The target was an HTH hxlR-type domain-containing protein from Kutzneria, with the sequence: MKSTNTTESHWDSEWQDDATVPVLAAHLANWSEVAAVIATVAHRSALPVLVGLGHGPMRYSELSRALRIDNKQLSRVLRRLREAHIVARDVNGARGSVQVRYHLTPSGQNLVAILAELGSWHLTRG

The starting design, a 65-residue minibinder, was: QSFIEEAKEFLPHFSPEFFEDFIKEFKKHAKKLDDDDDDDDDEDEEEYLEMGLHILYVLMRRILQ

The predicted pose of the binder on its target:
């Protein structure tokens, strides 16, 4: 009965009474922090690191070698990802043989899954 | 190819004001990354922003379901 009128003409007029934006903001918590995390993850230097860690925890030297990223750049990327709580650092081992590995946090695992969806999104549009 | 236009088609309850706030904050943090990084790469600010908007879109879809 009103499918035609509802689906097309309501885009602009329905949005002014939309409670959806406040609900989304509440779920996302902090727009500045969300934007900071997304900017960090979307940066082209971060994507290879995130993909690499999607396969499991890795040492710094393994990341550097596998991704052909110089140490200065890799250190900056890892620091930014740790500050955003996307990557964590595990210290394991006895006093004389400390091994440090980087891994995706649960939030980082979710973001890598989102990146995989973006690949599907691109194919659908293009 | 604008993410905002695609979001309007898919989720008609998104408003442009919502995305404008995200874009403003995203660009602020992107500038901080550029200051911290001696970037010698090609800068494609439109592609970078578009990737950021796509990530936001997928995140919001997961929250809404």
């Amino acid at each position: 009965m009103k499918s035609t009128n509802t689906t097309e003409s309501h885009w602009d007029s329905e949005w002014q009474d939309d409670a959806t934006v406040p609900v989304l903001a509440a779920h996302l918590a902090n727009w500045s922090e969300v934007a900071a995390v997304i900017a960090t993850v979307a940066h082209r230097s971060a994507l290879p690191v995130l993909v690499g860690l999607g396969h499991g925890p890795m040492r710094y030297s393994e990341l550097s070698r596998a991704l052909r990223i110089d140490n200065k750049q890799l250190s900056r990327v890892l620091r930014r990802l740790r500050e955003a709580h996307i990557v964590a650092r595990d210290v394991n081992g006895a006093r004389g043989s400390v091994q440090v590995r980087y891994h995706l946090t649960p939030s980082g695992q979710n973001l890598v899954a989102i990146l995989a969806e973006l690949g599907s999104w691109h194919l659908t549009r293009g | 190819q604008s993410f905002i236009e695609e979001a309007k088609e898919f989720l008609p309850h998104f408003s442009p004001e919502f995305f404008e706030d995200f874009i403003k904050e995203f660009k602020k943090h992107a500038k901080k990354l550029d200051d911290d990084d001696d970037d010698d790469d090609d800068e494609d600010e439109e592609e970078y922003l578009e990737m950021g908007l796509h990530i936001l879109y997928v995140l919001m879809r997961r929250i809404l379901q």

The site centred on a largely nonpolar helical surface formed by target Trp31, Ala35, Ile38, Ala39, Ala42, Ile114, Leu115 and Leu118. Binder helices 2 and 3 lay against it, and the acidic end of helix 2 faced target Arg76, Arg79 and Arg80. All structures and outcomes here were computed, and none was measured experimentally. Each mutant was made from and compared with the running best, initially the starting design.

## Mutant 1: F18W/L33Q/I63D

Binder Phe18 rested on target Trp31, Leu33 on target Ala39, His43 and Arg80, and Ile63 on target Leu24 and His27. The modelled interaction became much weaker, with no reliable placement of the binder. Making two nonpolar contacts polar was a likely cause, though the larger tryptophan may also have contributed.

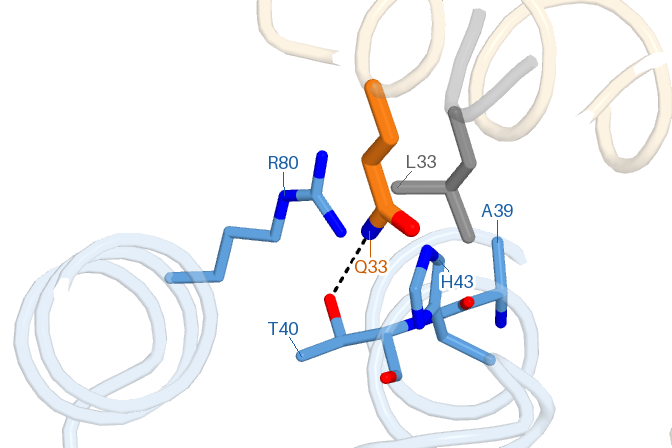
L33Q, with the old side chain gray, the new one orange, and target Ala39, Thr40, His43 and Arg80 blue. These views use one predicted model apiece and draw its polar contacts as dashes; the text counts only contacts that most of the models share.

## Mutant 2: H29Y/R62W

Binder His29 hydrogen-bonded to target Ser32 and touched Ala35 and Ala36, while binder Arg62 lay on target Ile114 and paired with Glu117. The modelled interaction held about level, and the changes were dropped. Tyr29 kept a hydrogen bond to Ser32, and Trp62 still covered Ile114. New contacts elsewhere may have offset the lost salt bridge.

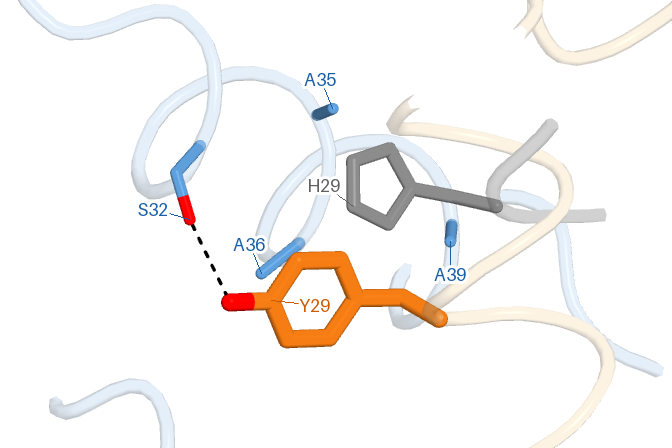
H29Y beside target Ser32, Ala35, Ala36 and Ala39.

## Mutant 3: H13F/L33E/D36N

Binder His13 touched target Thr20, Leu33 sat among target Ala39, His43 and Arg80, and Asp36 paired with target Arg79 and Arg80. The modelled interaction weakened sharply, leaving the complex uncertain. Adding charge at a packing position while removing it from a salt bridge plausibly hurt.

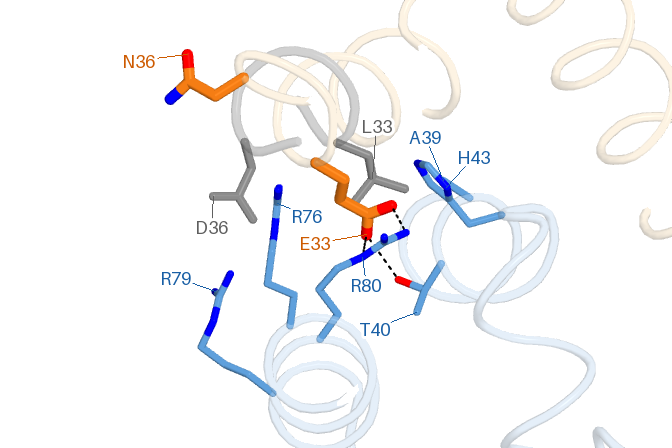
L33E/D36N near target Ala39, His43, Arg76, Arg79 and Arg80.

## Mutant 4: P12V/Y57N/I63Q

Binder Pro12 grazed target Trp15, Tyr57 leaned on target Trp121, and Ile63 met target Leu24 and His27. A far weaker modelled interaction followed, without a dependable binding geometry. The two amides probably replaced the packing surfaces of helix 3 poorly.

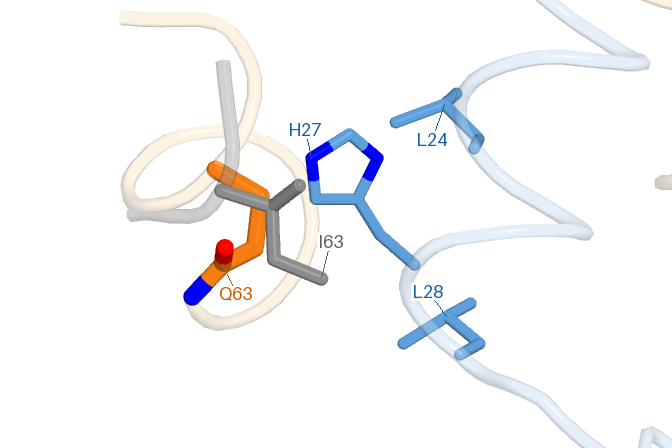
I63Q, overlaid on the earlier pose, with target Leu24, His27 and Leu28.

## Mutant 5: F14E/F22L/F26L

Binder Phe14, in a loop, made a backbone hydrogen bond with target Trp15 and touched Leu24. On helix 2, Phe22 covered target Trp31, Ala35 and Ile38, and Phe26 covered Ile38 and Ala39. The modelled interaction grew much weaker, and no clear pose emerged. Removing three rings likely took away too much nonpolar surface.

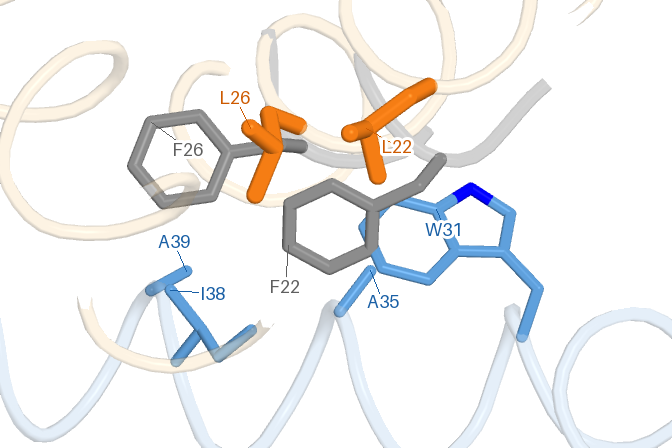
F22L/F26L against target Trp31, Ala35, Ile38 and Ala39.

## Mutant 6: L56E/L64V

On binder helix 3, Leu56 contacted target Trp31 and Ile38, and Leu64 contacted target Thr20 and Leu24. This pair greatly weakened the modelled interaction, and the binder's position became unclear. Burying a carboxylate against nonpolar side chains is costly, which made Glu56 the likelier culprit, though it was not tested alone.

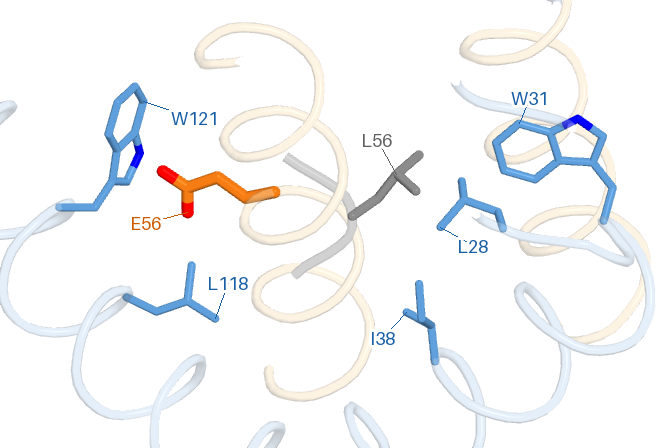
L56E, overlaid on the earlier pose, with target Leu28, Trp31, Ile38, Leu118 and Trp121.

## Mutant 7: L33I/D39E

Binder Leu33 lay against target Ala39, His43 and Arg80, whereas the binder's loop residue Asp39 had no steady partner. The modelled interaction got stronger, and this mutant became the running best.

Ile33 kept the same neighbours, and Glu39 only brushed target Gln73. Binder Asp37 and Asp44 gained salt bridges to target Arg80 and Arg44, respectively, while binder His54 lost its packing against target Trp121. Together, the changes may have seated the acidic stretch better while keeping position 33 nonpolar.

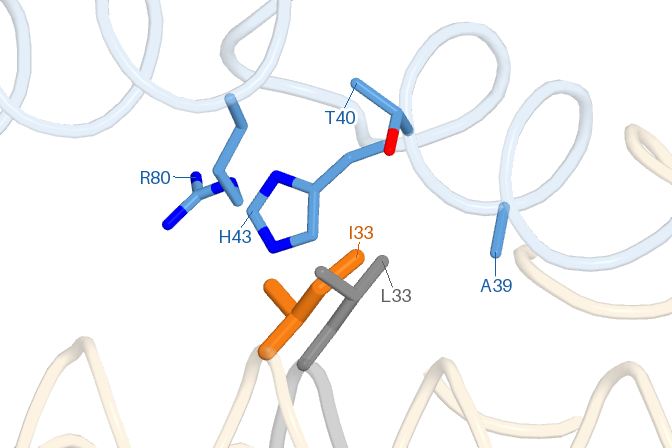
L33I among target Ala39, Thr40, His43 and Arg80.

## Mutant 8: F14I/I55L/L56I

Binder Phe14 now only skimmed target Trp11 and Leu24. Binder Ile55 fitted against target Ile38, Ala42 and Leu115, and Leu56 against target Trp31 and Ile38. The modelled interaction was far weaker, with no trustworthy pose. All three positions stayed hydrophobic, suggesting that side-chain shape mattered too.

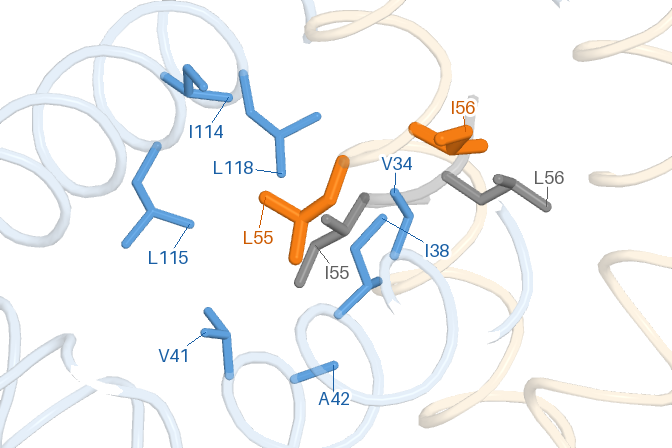
I55L/L56I near target Ile38, Val41, Ala42 and Leu115.

## Mutant 9: I55F/I63K

Binder Ile55 met target Ile38, Ala42 and Leu115, while Ile63, near the binder's end, met target Leu24 and His27. The modelled interaction weakened. Phe55 reached target Val41, Leu111 and Ile114 but left Ala42, Lys63 found no lasting partner, and the salt bridge from binder Asp44 disappeared. The ring's wider reach apparently did not make up for these losses.

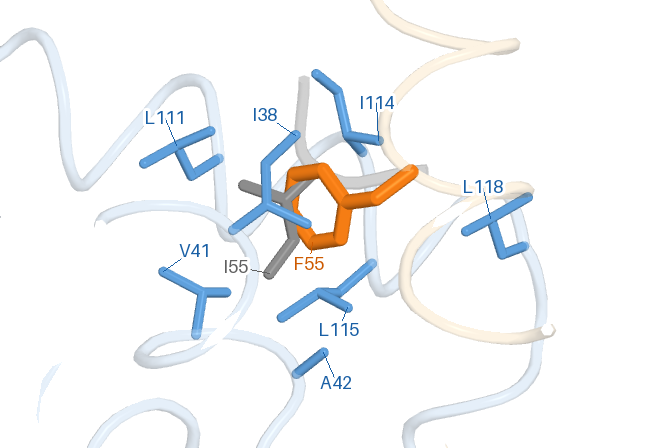
I55F among target Ile38, Val41, Ala42, Leu111, Ile114 and Leu115.

## Mutant 10: F26S/D36E/D37E

Binder Phe26 covered target Ile38 and Ala39, while binder Asp36 and Asp37 between them engaged target Arg76, Arg79 and Arg80. The modelled interaction lost much of its strength, and the docking was uncertain. Since both charges survived, replacing the ring with a small, polar serine seemed the likeliest cause.

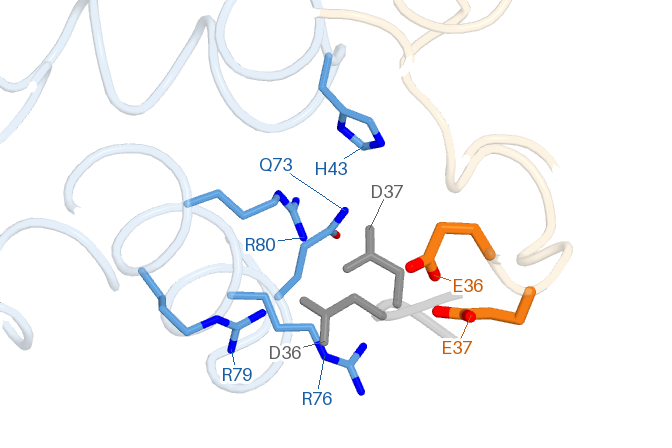
D36E/D37E, overlaid on the earlier pose, with target Arg76, Arg79 and Arg80.

## Mutant 11: H13A/H54L

Binder His13 now touched target Trp11 and Glu14, and His54 touched target Leu118. The modelled interaction was essentially unchanged, so the running best stayed. Ala13 had no regular contact, while Leu54 still met Leu118. Binder Glu43 replaced Asp44 as the partner of target Arg44. Neither histidine appeared essential.

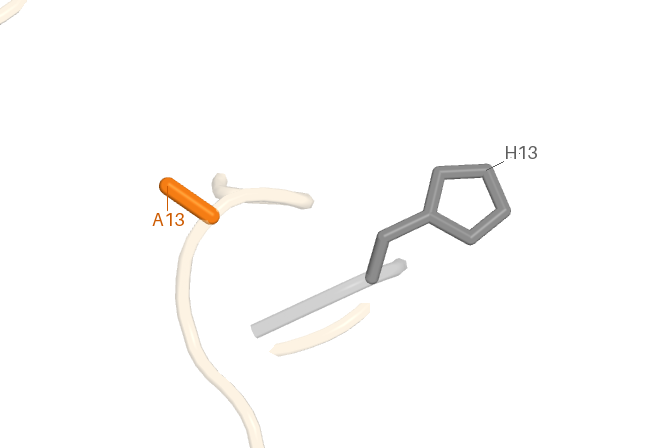
H13A, with the old binder overlaid on the new pose and no target residue close enough to draw.

## Mutant 12: F14V/F26N

Binder Phe14 lightly touched target Trp11 and Leu24, and Phe26 lay over target Ile38 and Ala39. The result was a much weaker modelled interaction and no settled pose. A polar asparagine probably suited that nonpolar patch badly, although the loop change could also have mattered.

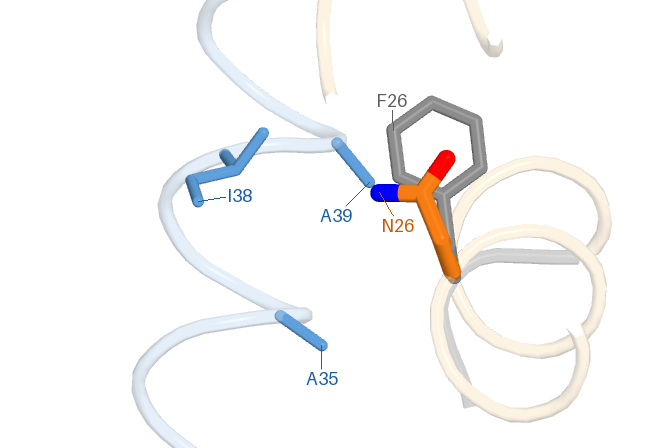
F26N beside target Ala35, Ile38 and Ala39.

## Mutant 13: F26M/H29V/Y48D

Binder Phe26 covered target Ile38 and Ala39, and His29 hydrogen-bonded to target Ser32. Binder Tyr48 hydrogen-bonded to the backbone of target Ala39 and rested against Ala39, Ala42 and His43. The modelled interaction weakened greatly.

In a shifted pose, Met26 met target Ala39 and Ala42, Val29 met target Ala39 and Thr40, and Asp48 paired with target Arg44. The new contacts seemingly could not replace the lost ring packing and hydrogen bonds.

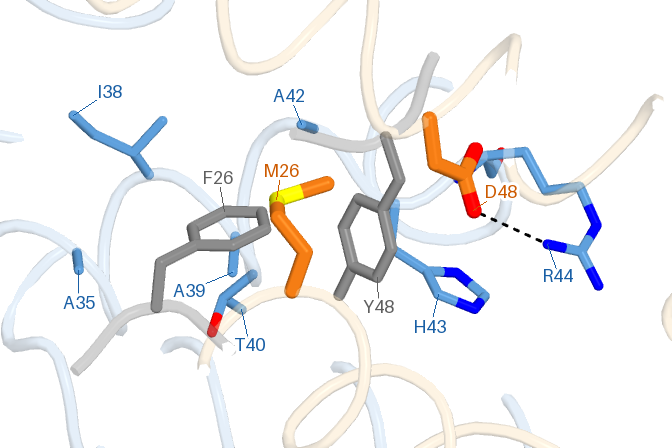
F26M/Y48D with target Ile38, Ala39, Ala42, His43 and Arg44.

## Mutant 14: E47K/V58K/M60K

Binder Val58 nestled against target Ile114, Glu117 and Leu118. Binder Glu47 only grazed target Thr124 and Arg125, as Met60 did target Leu24 and Leu28. The modelled interaction became far weaker, and the binder could not be placed reliably. Lysine at the closely packed position 58 was a plausible cause.

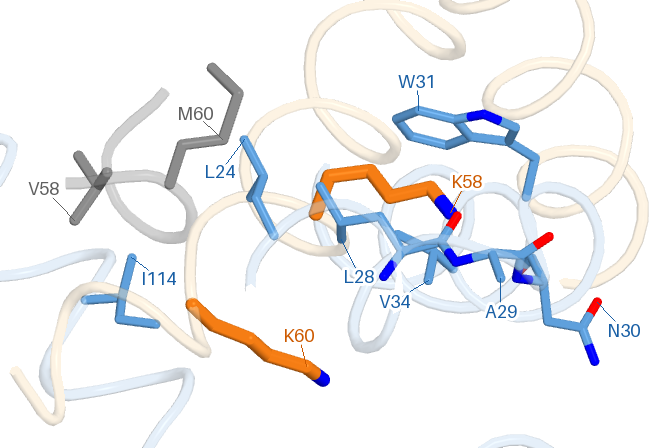
V58K/M60K, overlaid on the earlier pose, with target Leu24, Leu28, Trp31 and Ile114.

## Mutant 15: H13Y/V58Y/L59F

Binder His13 contacted target Trp11 and Glu14, Val58 contacted target Ile114, Glu117 and Leu118, and Leu59 contacted target Ile38 and Ile114. The modelled interaction came out weaker. The binder shifted, with Tyr13 moving to target Thr20, Val21 and Leu24, Tyr58 losing Leu118, and Phe59 adding target Leu111. The larger rings may have crowded helix 3 out of its earlier fit.

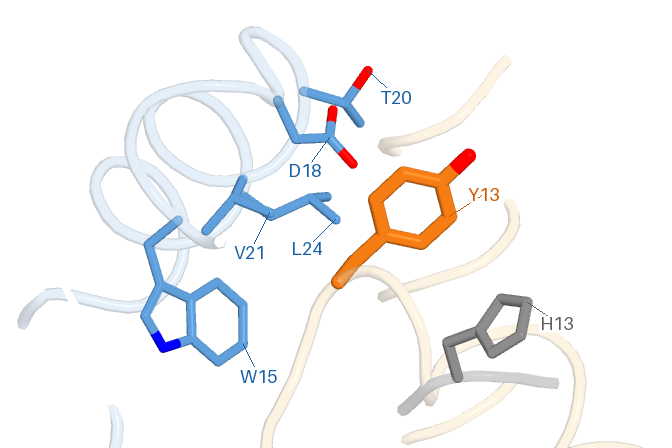
H13Y, with the old binder overlaid on the new pose, near target Thr20, Val21 and Leu24.

## Mutant 16: F14M/H54F/L56I

Binder Phe14 brushed target Trp11 and Leu24, His54 lay on target Leu118, and Leu56 spanned target Trp31 and Ile38. The modelled interaction fell steeply in strength. Met14 had no steady contact, Phe54 scarcely reached Leu118, and Ile56 kept Ile38 but lost Trp31. Looser packing at all three positions probably added up.

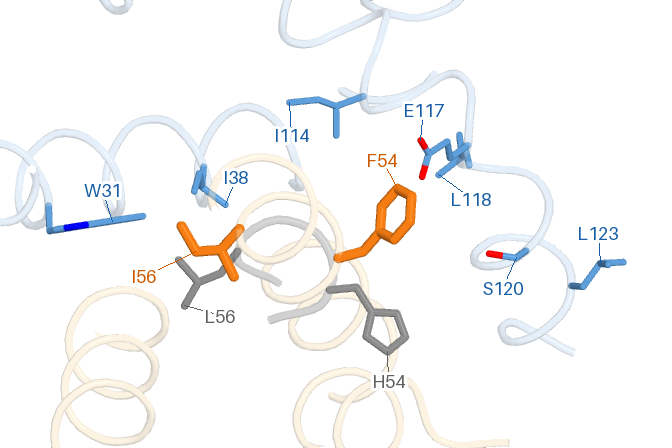
H54F/L56I near target Trp31, Ile38, Glu117 and Leu118.

## Mutant 17: H13S/F26E/A30T

Binder His13 touched target Trp11 and Glu14, Phe26 covered target Ile38 and Ala39, and binder Ala30 just reached Ala39. The modelled interaction was much weaker, with no well-defined complex. Because His13 had earlier seemed dispensable, suspicion fell on the charge at position 26, perhaps with crowding from Thr30.

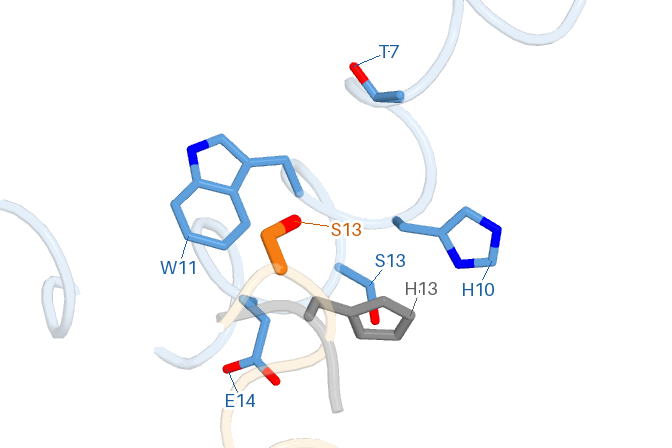
H13S, overlaid on the earlier pose, with target His10, Trp11 and Glu14.

## Mutant 18: D34L/D36E/Y48H

Binder Asp34 had no steady partner, while Asp36 paired with target Arg79 and Arg80 and made a backbone hydrogen bond with Arg76. Binder Tyr48 lay against target Ala39, Ala42 and His43, hydrogen-bonding to the Ala39 backbone. The modelled interaction strengthened, making this the running best.

His48 preserved the tyrosine's contacts, Glu36 kept both salt bridges, and Leu34 grazed His43. Binder Asp37 and Glu39 gained hydrogen bonds to His43, and Asp37 also paired with Arg76. This richer polar network may explain the gain, but no single change could be credited.

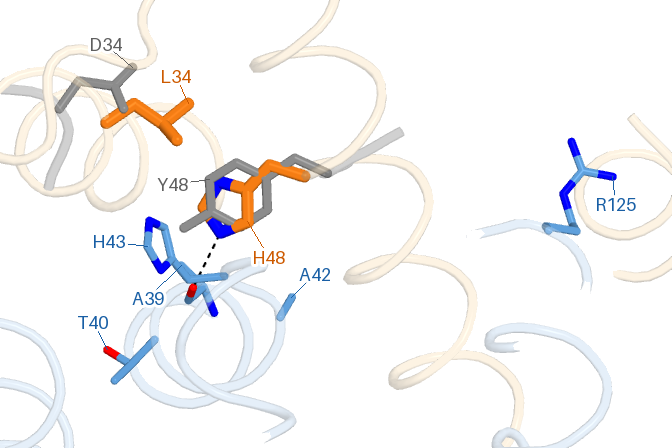
D34L/Y48H near target Ala39, Thr40, Ala42, His43 and Arg125.

## The final design and what the target wanted

Mutant 18 was the best overall, carrying L33I/D34L/D36E/D39E/Y48H relative to the start. Its interface was confidently predicted, and its modelled interaction was stronger than the starting design's.

Its sequence was: QSFIEEAKEFLPHFSPEFFEDFIKEFKKHAKKILDEDDEDDDEDEEEHLEMGLHILYVLMRRILQ

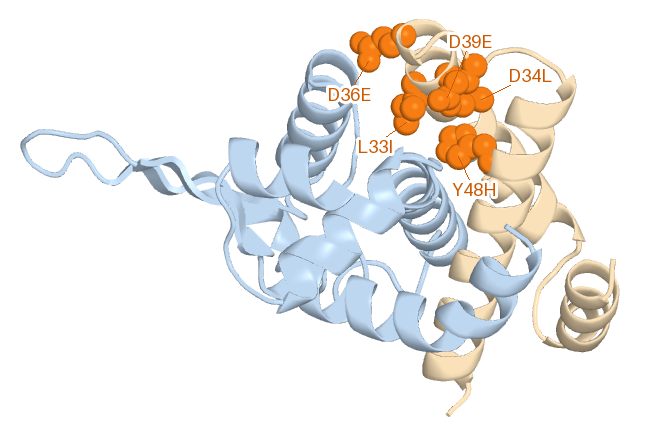
The final complex, with the target pale blue, the binder pale orange and side chains that differ from the start as orange spheres.

The predictions favored a closely fitted hydrophobic centre. Aromatic rings at binder positions 18, 22 and 26 covered target Trp31, Ala35, Ile38 and Ala39. The binder's aliphatic Ile55, Leu56, Val58 and Leu59 extended that cover to target Ile114, Leu115 and Leu118.

Around this centre, they favored a nonpolar side chain at binder position 33 and hydrogen-bonding rings at 29 and 48, where histidine or tyrosine reached target Ser32 and the Ala39 backbone, respectively. Acidic side chains at binder positions 36, 37, 39, 44 and 47 complemented target Arg44, Arg76, Arg79 and Arg80.

The predictions disfavored mutants that replaced binder Phe14 or Phe26, put polar or charged groups at 33, 56, 58 or 63, or reshaped the side chains at 55, 56, 58 or 59. These changes always came with others, so their individual effects remained inferences. Both predicted gains came from leaving the hydrophobic centre intact and adjusting the edge that faced target His43 and the arginines.